Interviewer: The target is a bacterial SPOR domain-containing protein, with this sequence: MIIFMSYDNALAASKQVVGLLRTEGYKIEYLKVEIVKNKNGFFIEASSEMDPLMAGRFRHLLKEYTKTYRKYISI

The starting design is a 71-residue minibinder: MIEEVILAILRGLAPMAPNPKLVRQYLDSGEENVREIKEGIRSGAPPDEIRPAYTRLKTAIMLSTDEIEAQ

Predicted starting complex, target first:
Amino acid sequence: MIIFMSYDNALAASKQVVGLLRTEGYKIEYLKVEIVKNKNGFFIEASSEMDPLMAGRFRHLLKEYTKTYRKYISI
Amino acid sequence: MIEEVILAILRGLAPMAPNPKLVRQYLDSGEENVREIKEGIRSGAPPDEIRPAYTRLKTAIMLSTDEIEAQ
Repeated sequence: MIIFMSYDNALAASKQVVGLLRTEGYKIEYLKVEIVKNKNGFFIEASSEMDPLMAGRFRHLLKEYTKTYRKYISI
Repeated sequence: MIEEVILAILRGLAPMAPNPKLVRQYLDSGEENVREIKEGIRSGAPPDEIRPAYTRLKTAIMLSTDEIEAQ
């Protein structure tokens, strides 16, 4: 589970990954993205009833994003 | 298509995954994209119209494989 230090960091990552999904031809209007706080920080939940593959792709791309921008991750 | 063989193998392995339902959802999406590719070829659609479905098919295979291999 990827944890962000702030809401703004999680939001920026979410927007970047949504943009990548759009360029890959996904219908992002069917994607539900939520930023949730827990005791460790902020994490991103993604789901889609209409396109579960898109939600899976979102999580994969989010993981790739955090490899590039490790400064946004808190454990 | 070789991807159809891969999807069939992965479907047989899905019960072994920690989350078999999720794997089946990915594979269902893969099969939908196979049908889209075949219809595009049959109807003479240009390659650019078919490419997104092929990309989604590859994504379905990758995500299914990752889920089956999850610890």

Where do they meet?

Designer: The site is mostly helical. From the binder's second helix, Gln25 rests on target Pro52, Ser29 on Leu53, and Tyr26 on Leu53 and Gly56. From its third, Arg56 meets the target's own Tyr26, Thr59 meets Leu53 and Arg57, Met62 meets His60, and Leu63 covers Gly56. All structures and binding effects here are computed from modelled interfaces, not measured.

Interviewer: Take Tyr26Phe+Ser29Glu+Leu63Tyr. These binder residues cover target Leu53 and Gly56, and the tyrosine also hydrogen-bonds to target Arg59. Is the complex more or less stable?

Designer: Far less stable, by prediction, with no reliable pose. Charge beside a leucine or a bulky ring over a glycine could be responsible, but the swaps can't be separated.

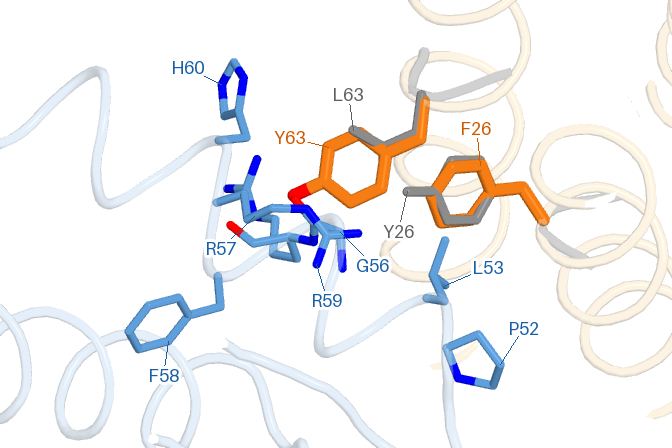
Tyr26Phe and Leu63Tyr on the earlier pose near target Leu53, Gly56 and Arg59, with old side chains gray, new ones orange and target residues blue. These views use one predicted model apiece and draw its polar contacts as dashes; the text goes by what most predictions agree on, which may be fewer bonds.

Interviewer: Glu32Arg+Ser43Thr+Thr65Ile changes second- and third-helix residues with no steady target contact. How does this mutant bind?

Designer: Much more weakly than the starting design, the prediction says, and its placement becomes uncertain. The contacts don't explain why.

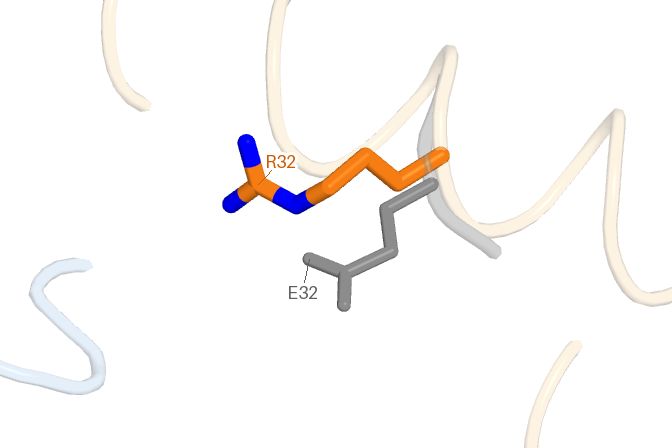
Glu32Arg, with no target residue close enough to draw.

Interviewer: Binder Thr59 lies against target Leu53 and Arg57. Does Thr59Ser improve, impair or maintain binding?

Designer: It likely improves it, and this becomes the working design. Serine only grazes target Glu24, Tyr26, Leu53 and Arg57. Binder Thr55 now meets Glu24 and binder Arg56 hydrogen-bonds to that residue's backbone, while the bond to target Arg59 disappears. Losing a methyl group may let the helix settle differently.

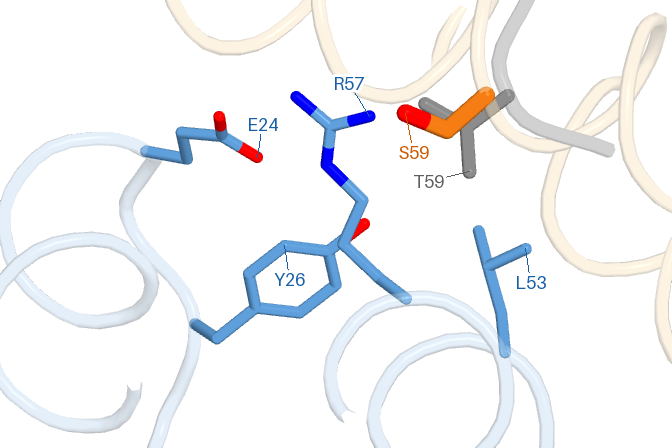
Thr59Ser among target Glu24, Tyr26, Leu53 and Arg57.

Interviewer: Is Gln25Val+Leu63Asp bad news? The glutamine sits on target Pro52 and the leucine on Gly56.

Designer: Yes, very bad for predicted binding, and no dependable pose emerges. Burying aspartate against a glycine would plausibly cost a lot, though the valine may share the blame.

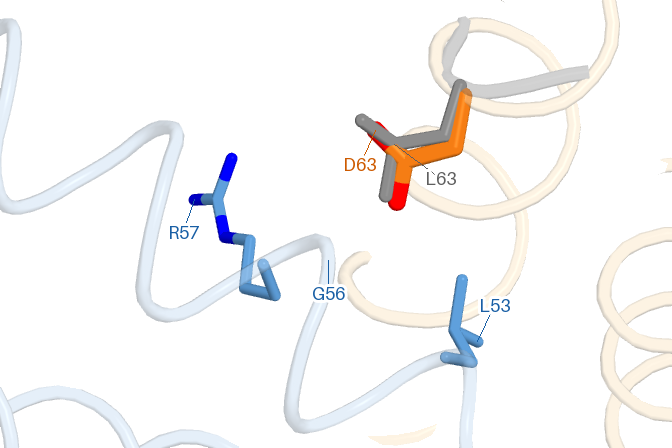
Leu63Asp on the earlier pose, by target Leu53, Gly56 and Arg57.

Interviewer: Binder Ser59 has just those light contacts around target Leu53 and Arg57. Would Ser59Leu bind any differently?

Designer: Yes, far more weakly in the model, which can't settle on a pose. The gap between the helices probably has no room for leucine.

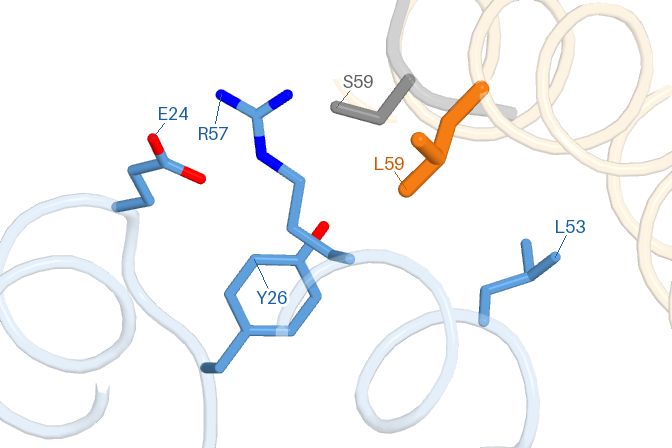
Ser59Leu with target Glu24, Tyr26, Leu53 and Arg57.

Interviewer: In the binder's third helix, Asp48 has no steady contact and Thr55 touches target Glu24. Is Asp48Glu+Thr55Ile better, worse or a tie?

Designer: Better, as predicted, and both swaps stay. Glu48 makes no lasting contact, and Ile55 still meets Glu24. Isoleucine may cover the glutamate's carbon stem more fully, and both new residues suit a helix better, but neither is tested alone.

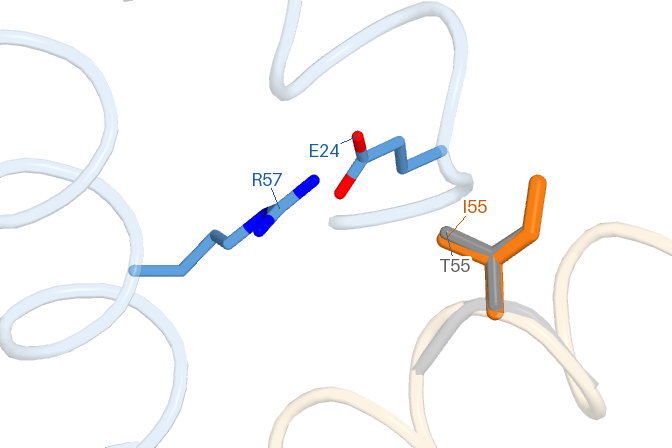
Thr55Ile near target Glu24 and Arg57.

Interviewer: Binder Tyr26 now lies on target Pro52 and Leu53, while binder Arg56 bonds to Glu24's backbone and leans on target Tyr26. What does Tyr26Met+Arg56His do to stability?

Designer: Predicted stability falls sharply, leaving no convincing pose. The mutant gives up both a broad ring and a long hydrogen-bond donor, and either loss could matter.

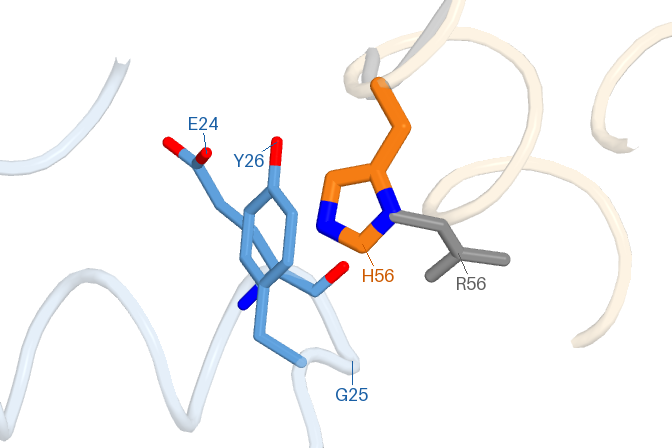
Arg56His on the earlier pose, beside target Glu24, Gly25 and Tyr26.

Interviewer: Ala60, in the binder's third helix, sits against target Leu53. How does Ala60Phe compare with the working design?

Designer: It is expected to bind much more weakly, and no clear pose is found. Alanine already reaches the leucine, so a phenyl ring probably pushes the partners apart.

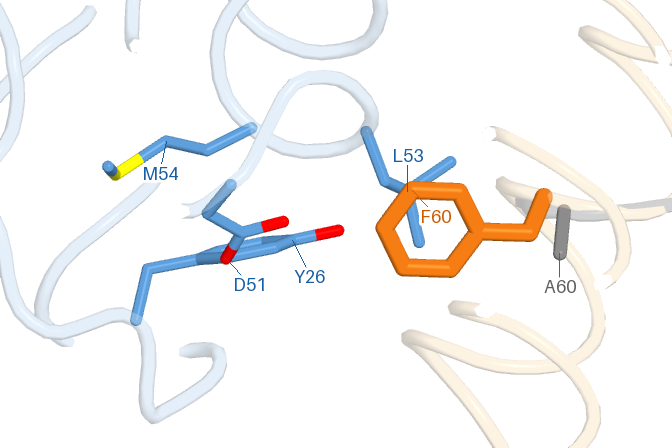
Ala60Phe on the earlier pose, near target Tyr26, Asp51, Leu53 and Met54.

Interviewer: Binder Asn33 and Ser59 brush target Leu53, and Leu63 covers Gly56 and Arg57. What is your estimate for Asn33Phe+Ser59Gln+Leu63Asn?

Designer: It likely impairs binding severely, and the pose is unresolved. Glutamine may crowd position 59 and asparagine removes a hydrophobic cover, though no swap can be singled out.

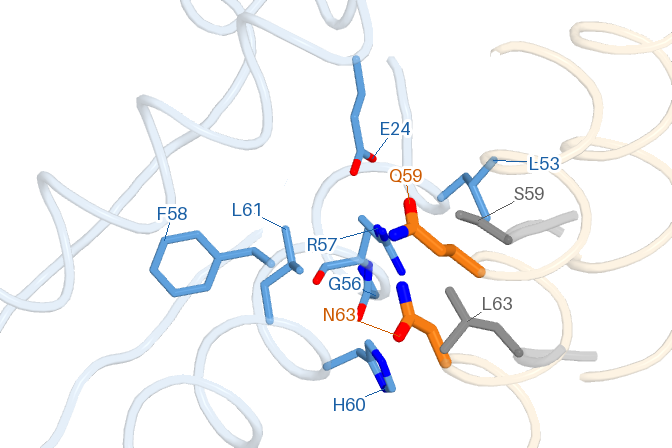
Leu63Asn and Ser59Gln on the earlier pose, near target Leu53, Gly56 and Arg57.

Interviewer: Ser59Thr restores the binder's original residue where serine skims four target residues. Is that bad news?

Designer: Neither good nor bad: predicted binding is about the same, so serine stays. Threonine rests on target Leu53 and Arg57 again. Serine's earlier advantage doesn't show in this background, and the contacts don't say why.

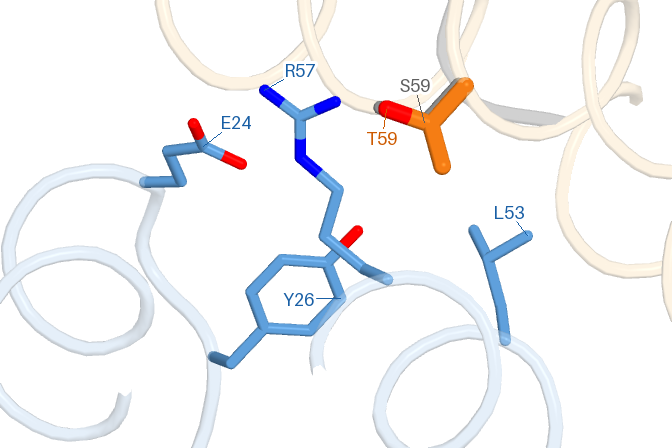
Ser59Thr beside target Glu24, Tyr26, Leu53 and Arg57.

Interviewer: The binder's own Pro52, in its third helix, touches target Glu24. Would Pro52Lys change binding?

Designer: Yes, it is predicted to bind more strongly, and it joins the working design. Lysine keeps the Glu24 contact. A positive charge beside that acid may help, as may removing a proline from the helix, although no salt bridge is modelled.

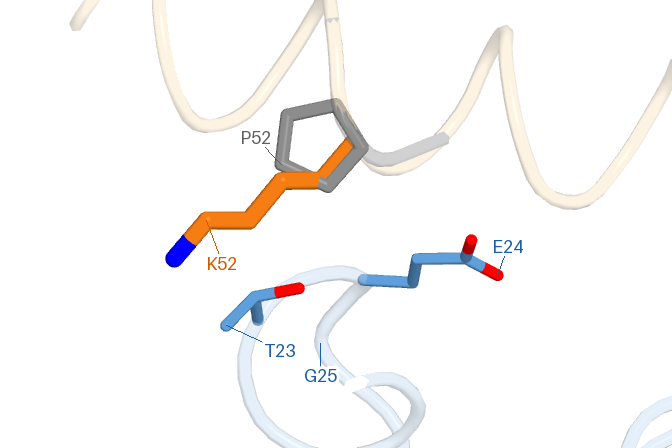
Pro52Lys near target Thr23, Glu24 and Gly25.

Interviewer: Met16, in the binder's first helix, has no lasting target contact. How would you tag Met16Arg?

Designer: A predicted tie, so methionine remains. Arginine makes no steady contact either, probably because the position is too far from the site.

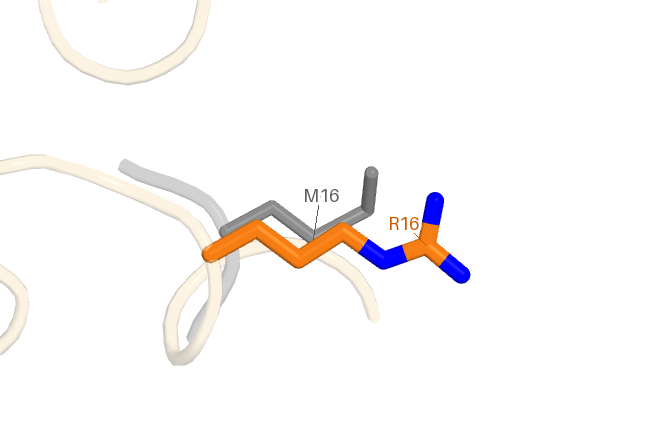
Met16Arg, with no target residue within drawing range.

Interviewer: Asn33Leu+Ile68Leu+Glu69Leu changes one second-helix and two third-helix residues, none now in steady contact with the target. Is the complex more or less stable?

Designer: More stable in the model, and all three carry forward. Leu33 grazes target Leu53, while the other two stay off the interface. Binder Tyr26 regains target Gly56, and binder Arg56 adds Gly25. A more hydrophobic rim or steadier helices could explain it, but the credit belongs to the set.

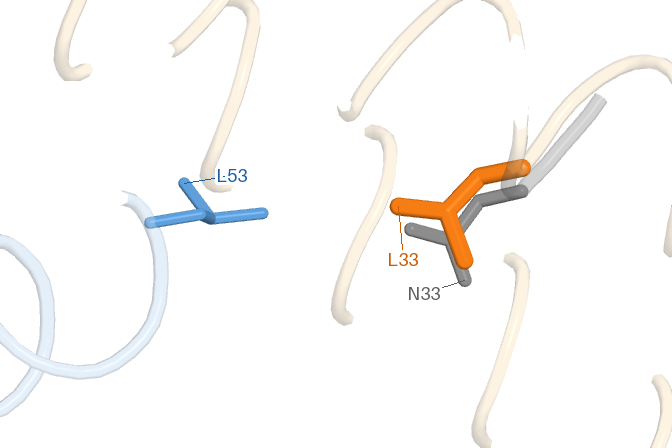
Asn33Leu beside target Leu53.

Interviewer: Binder Arg56 bonds to target Glu24's backbone and lies along Gly25 and Tyr26. Describe how Arg56Gln binds.

Designer: More weakly than the working design, by prediction. Glutamine keeps the backbone bond and the tyrosine contact but loses Gly25. The hydrogen bond alone seems insufficient, so arginine's reach or charge probably contributes.

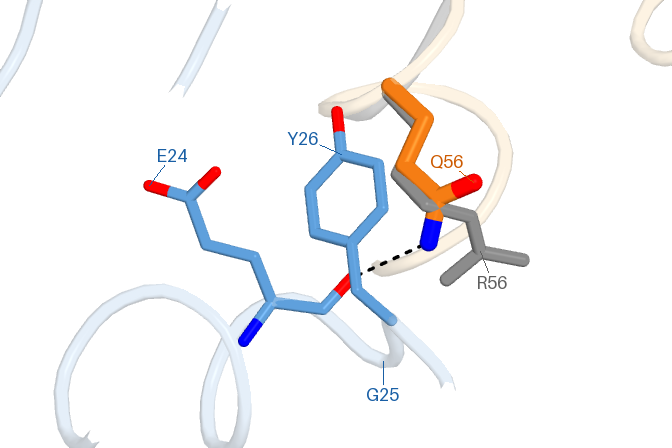
Arg56Gln with target Glu24, Gly25 and Tyr26.

Interviewer: Binder Tyr26 spans target Pro52, Leu53 and Gly56. Does Tyr26Arg improve, impair or maintain binding?

Designer: It likely impairs it greatly, with no trustworthy pose. A flat ring suits that nonpolar patch, whereas arginine is flexible and would bring positive charge near target Arg59.

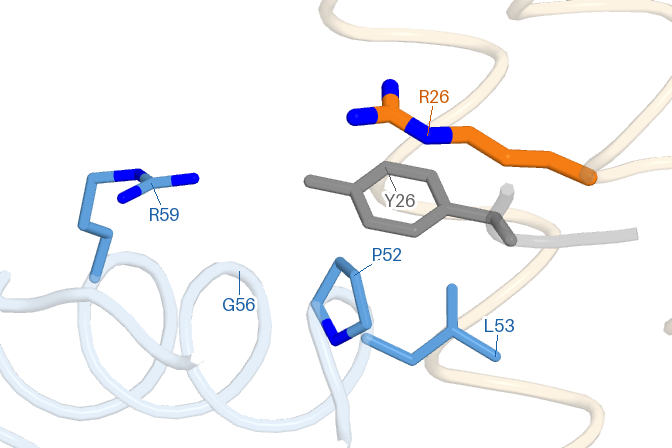
Tyr26Arg near target Pro52, Leu53, Gly56 and Arg59.

Interviewer: Binder Ser59 still only skims its target neighbours. Is Ser59Thr bad news in the current working design?

Designer: No, it is again predicted to be about neutral, and serine is kept. Threonine sits more fully on target Leu53 and Arg57 without apparent benefit, so either small residue seems to fit.

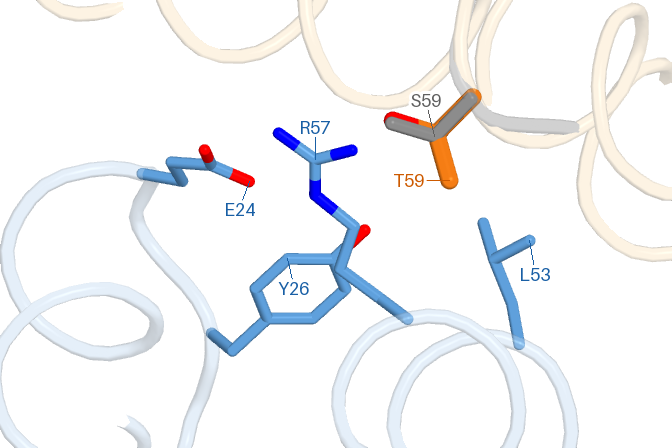
Ser59Thr amid target Glu24, Tyr26, Leu53 and Arg57.

Interviewer: Binder Arg56 holds target Glu24 through Tyr26, Ser59 lightly touches that region and Leu53, and Ala60 meets Leu53. Would Arg56Leu+Ser59Gln+Ala60Met bind differently?

Designer: Yes, far more weakly, the model suggests, and it finds no firm pose. This removes a hydrogen-bond donor and enlarges two small residues together, and any of these could be enough.

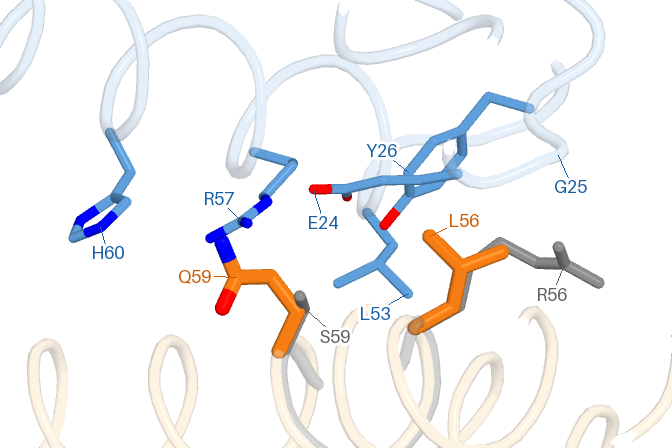
Arg56Leu and Ser59Gln on the earlier pose, near target Glu24, Tyr26, Leu53 and Arg57.

Interviewer: Now take Arg56Leu alone, replacing the binder arginine that bonds to target Glu24's backbone. Better, worse or a tie?

Designer: Far worse by prediction, with no credible pose, so this swap suffices without the other two. Leucine's side chain cannot hydrogen-bond, which may be why it fares worse than glutamine.

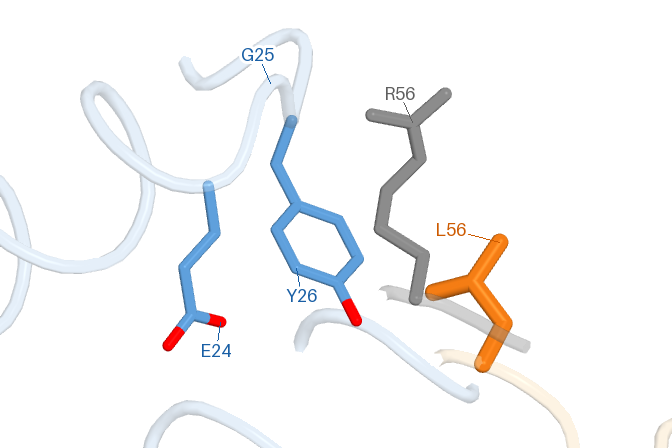
Arg56Leu beside target Glu24, Gly25 and Tyr26.

Interviewer: Binder Tyr26 covers target Pro52, Leu53 and Gly56, and Met62 rests on target His60. Is the complex more or less stable with Tyr26Phe+Met62Asp?

Designer: Much less stable, as computed, although it keeps a pose. Phenylalanine holds Pro52 and Leu53 but loses Gly56, and the short aspartate no longer holds His60. Either loss may be responsible, so the hydroxyl's importance remains open.

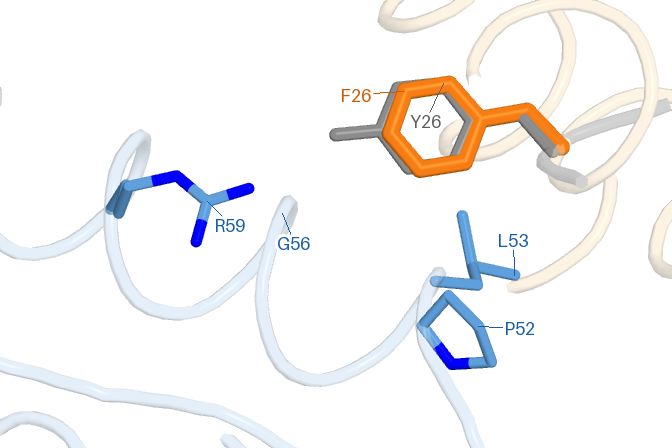
Tyr26Phe with target Pro52, Leu53, Gly56 and Arg59.

Interviewer: Which design comes out best overall?

Designer: The one carrying Asn33Leu+Asp48Glu+Pro52Lys+Thr55Ile+Thr59Ser+Ile68Leu+Glu69Leu. It is predicted to bind far better than the start, with a confidently modelled interface. Its sequence is: MIEEVILAILRGLAPMAPNPKLVRQYLDSGEELVREIKEGIRSGAPPEEIRKAYIRLKSAIMLSTDELLAQ

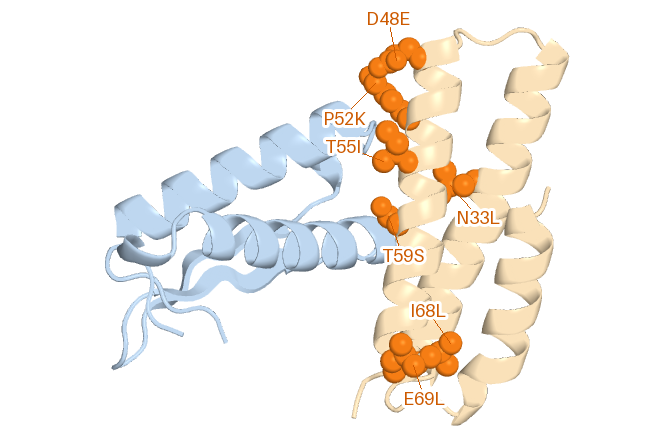
The final complex, with the target pale blue, the binder pale orange and side chains that differ from the start as orange spheres.

Interviewer: What does this target want from a binder?

Designer: The predictions favor covering two neighbouring patches. Over target Pro52, Leu53 and Gly56, they favor tyrosine at binder position 26, supported by Gln25, Ser29 and Leu63, with Met62 reaching target His60. The evidence for those supporting residues comes only from contacts and combined swaps.

At target Glu24, Gly25 and Tyr26, they favor arginine at binder position 56, long enough to lie along the surface while bonding to the backbone. Lysine at 52 helps beside Glu24, and isoleucine at 55 may too.

Between the patches, the binder should stay small, with serine or threonine at 59 and alanine at 60. The predictions argue against bulk at those two positions, arginine at 26, and a shorter or nonpolar residue at 56. More tentatively, they also disfavor aspartate at 62 or 63.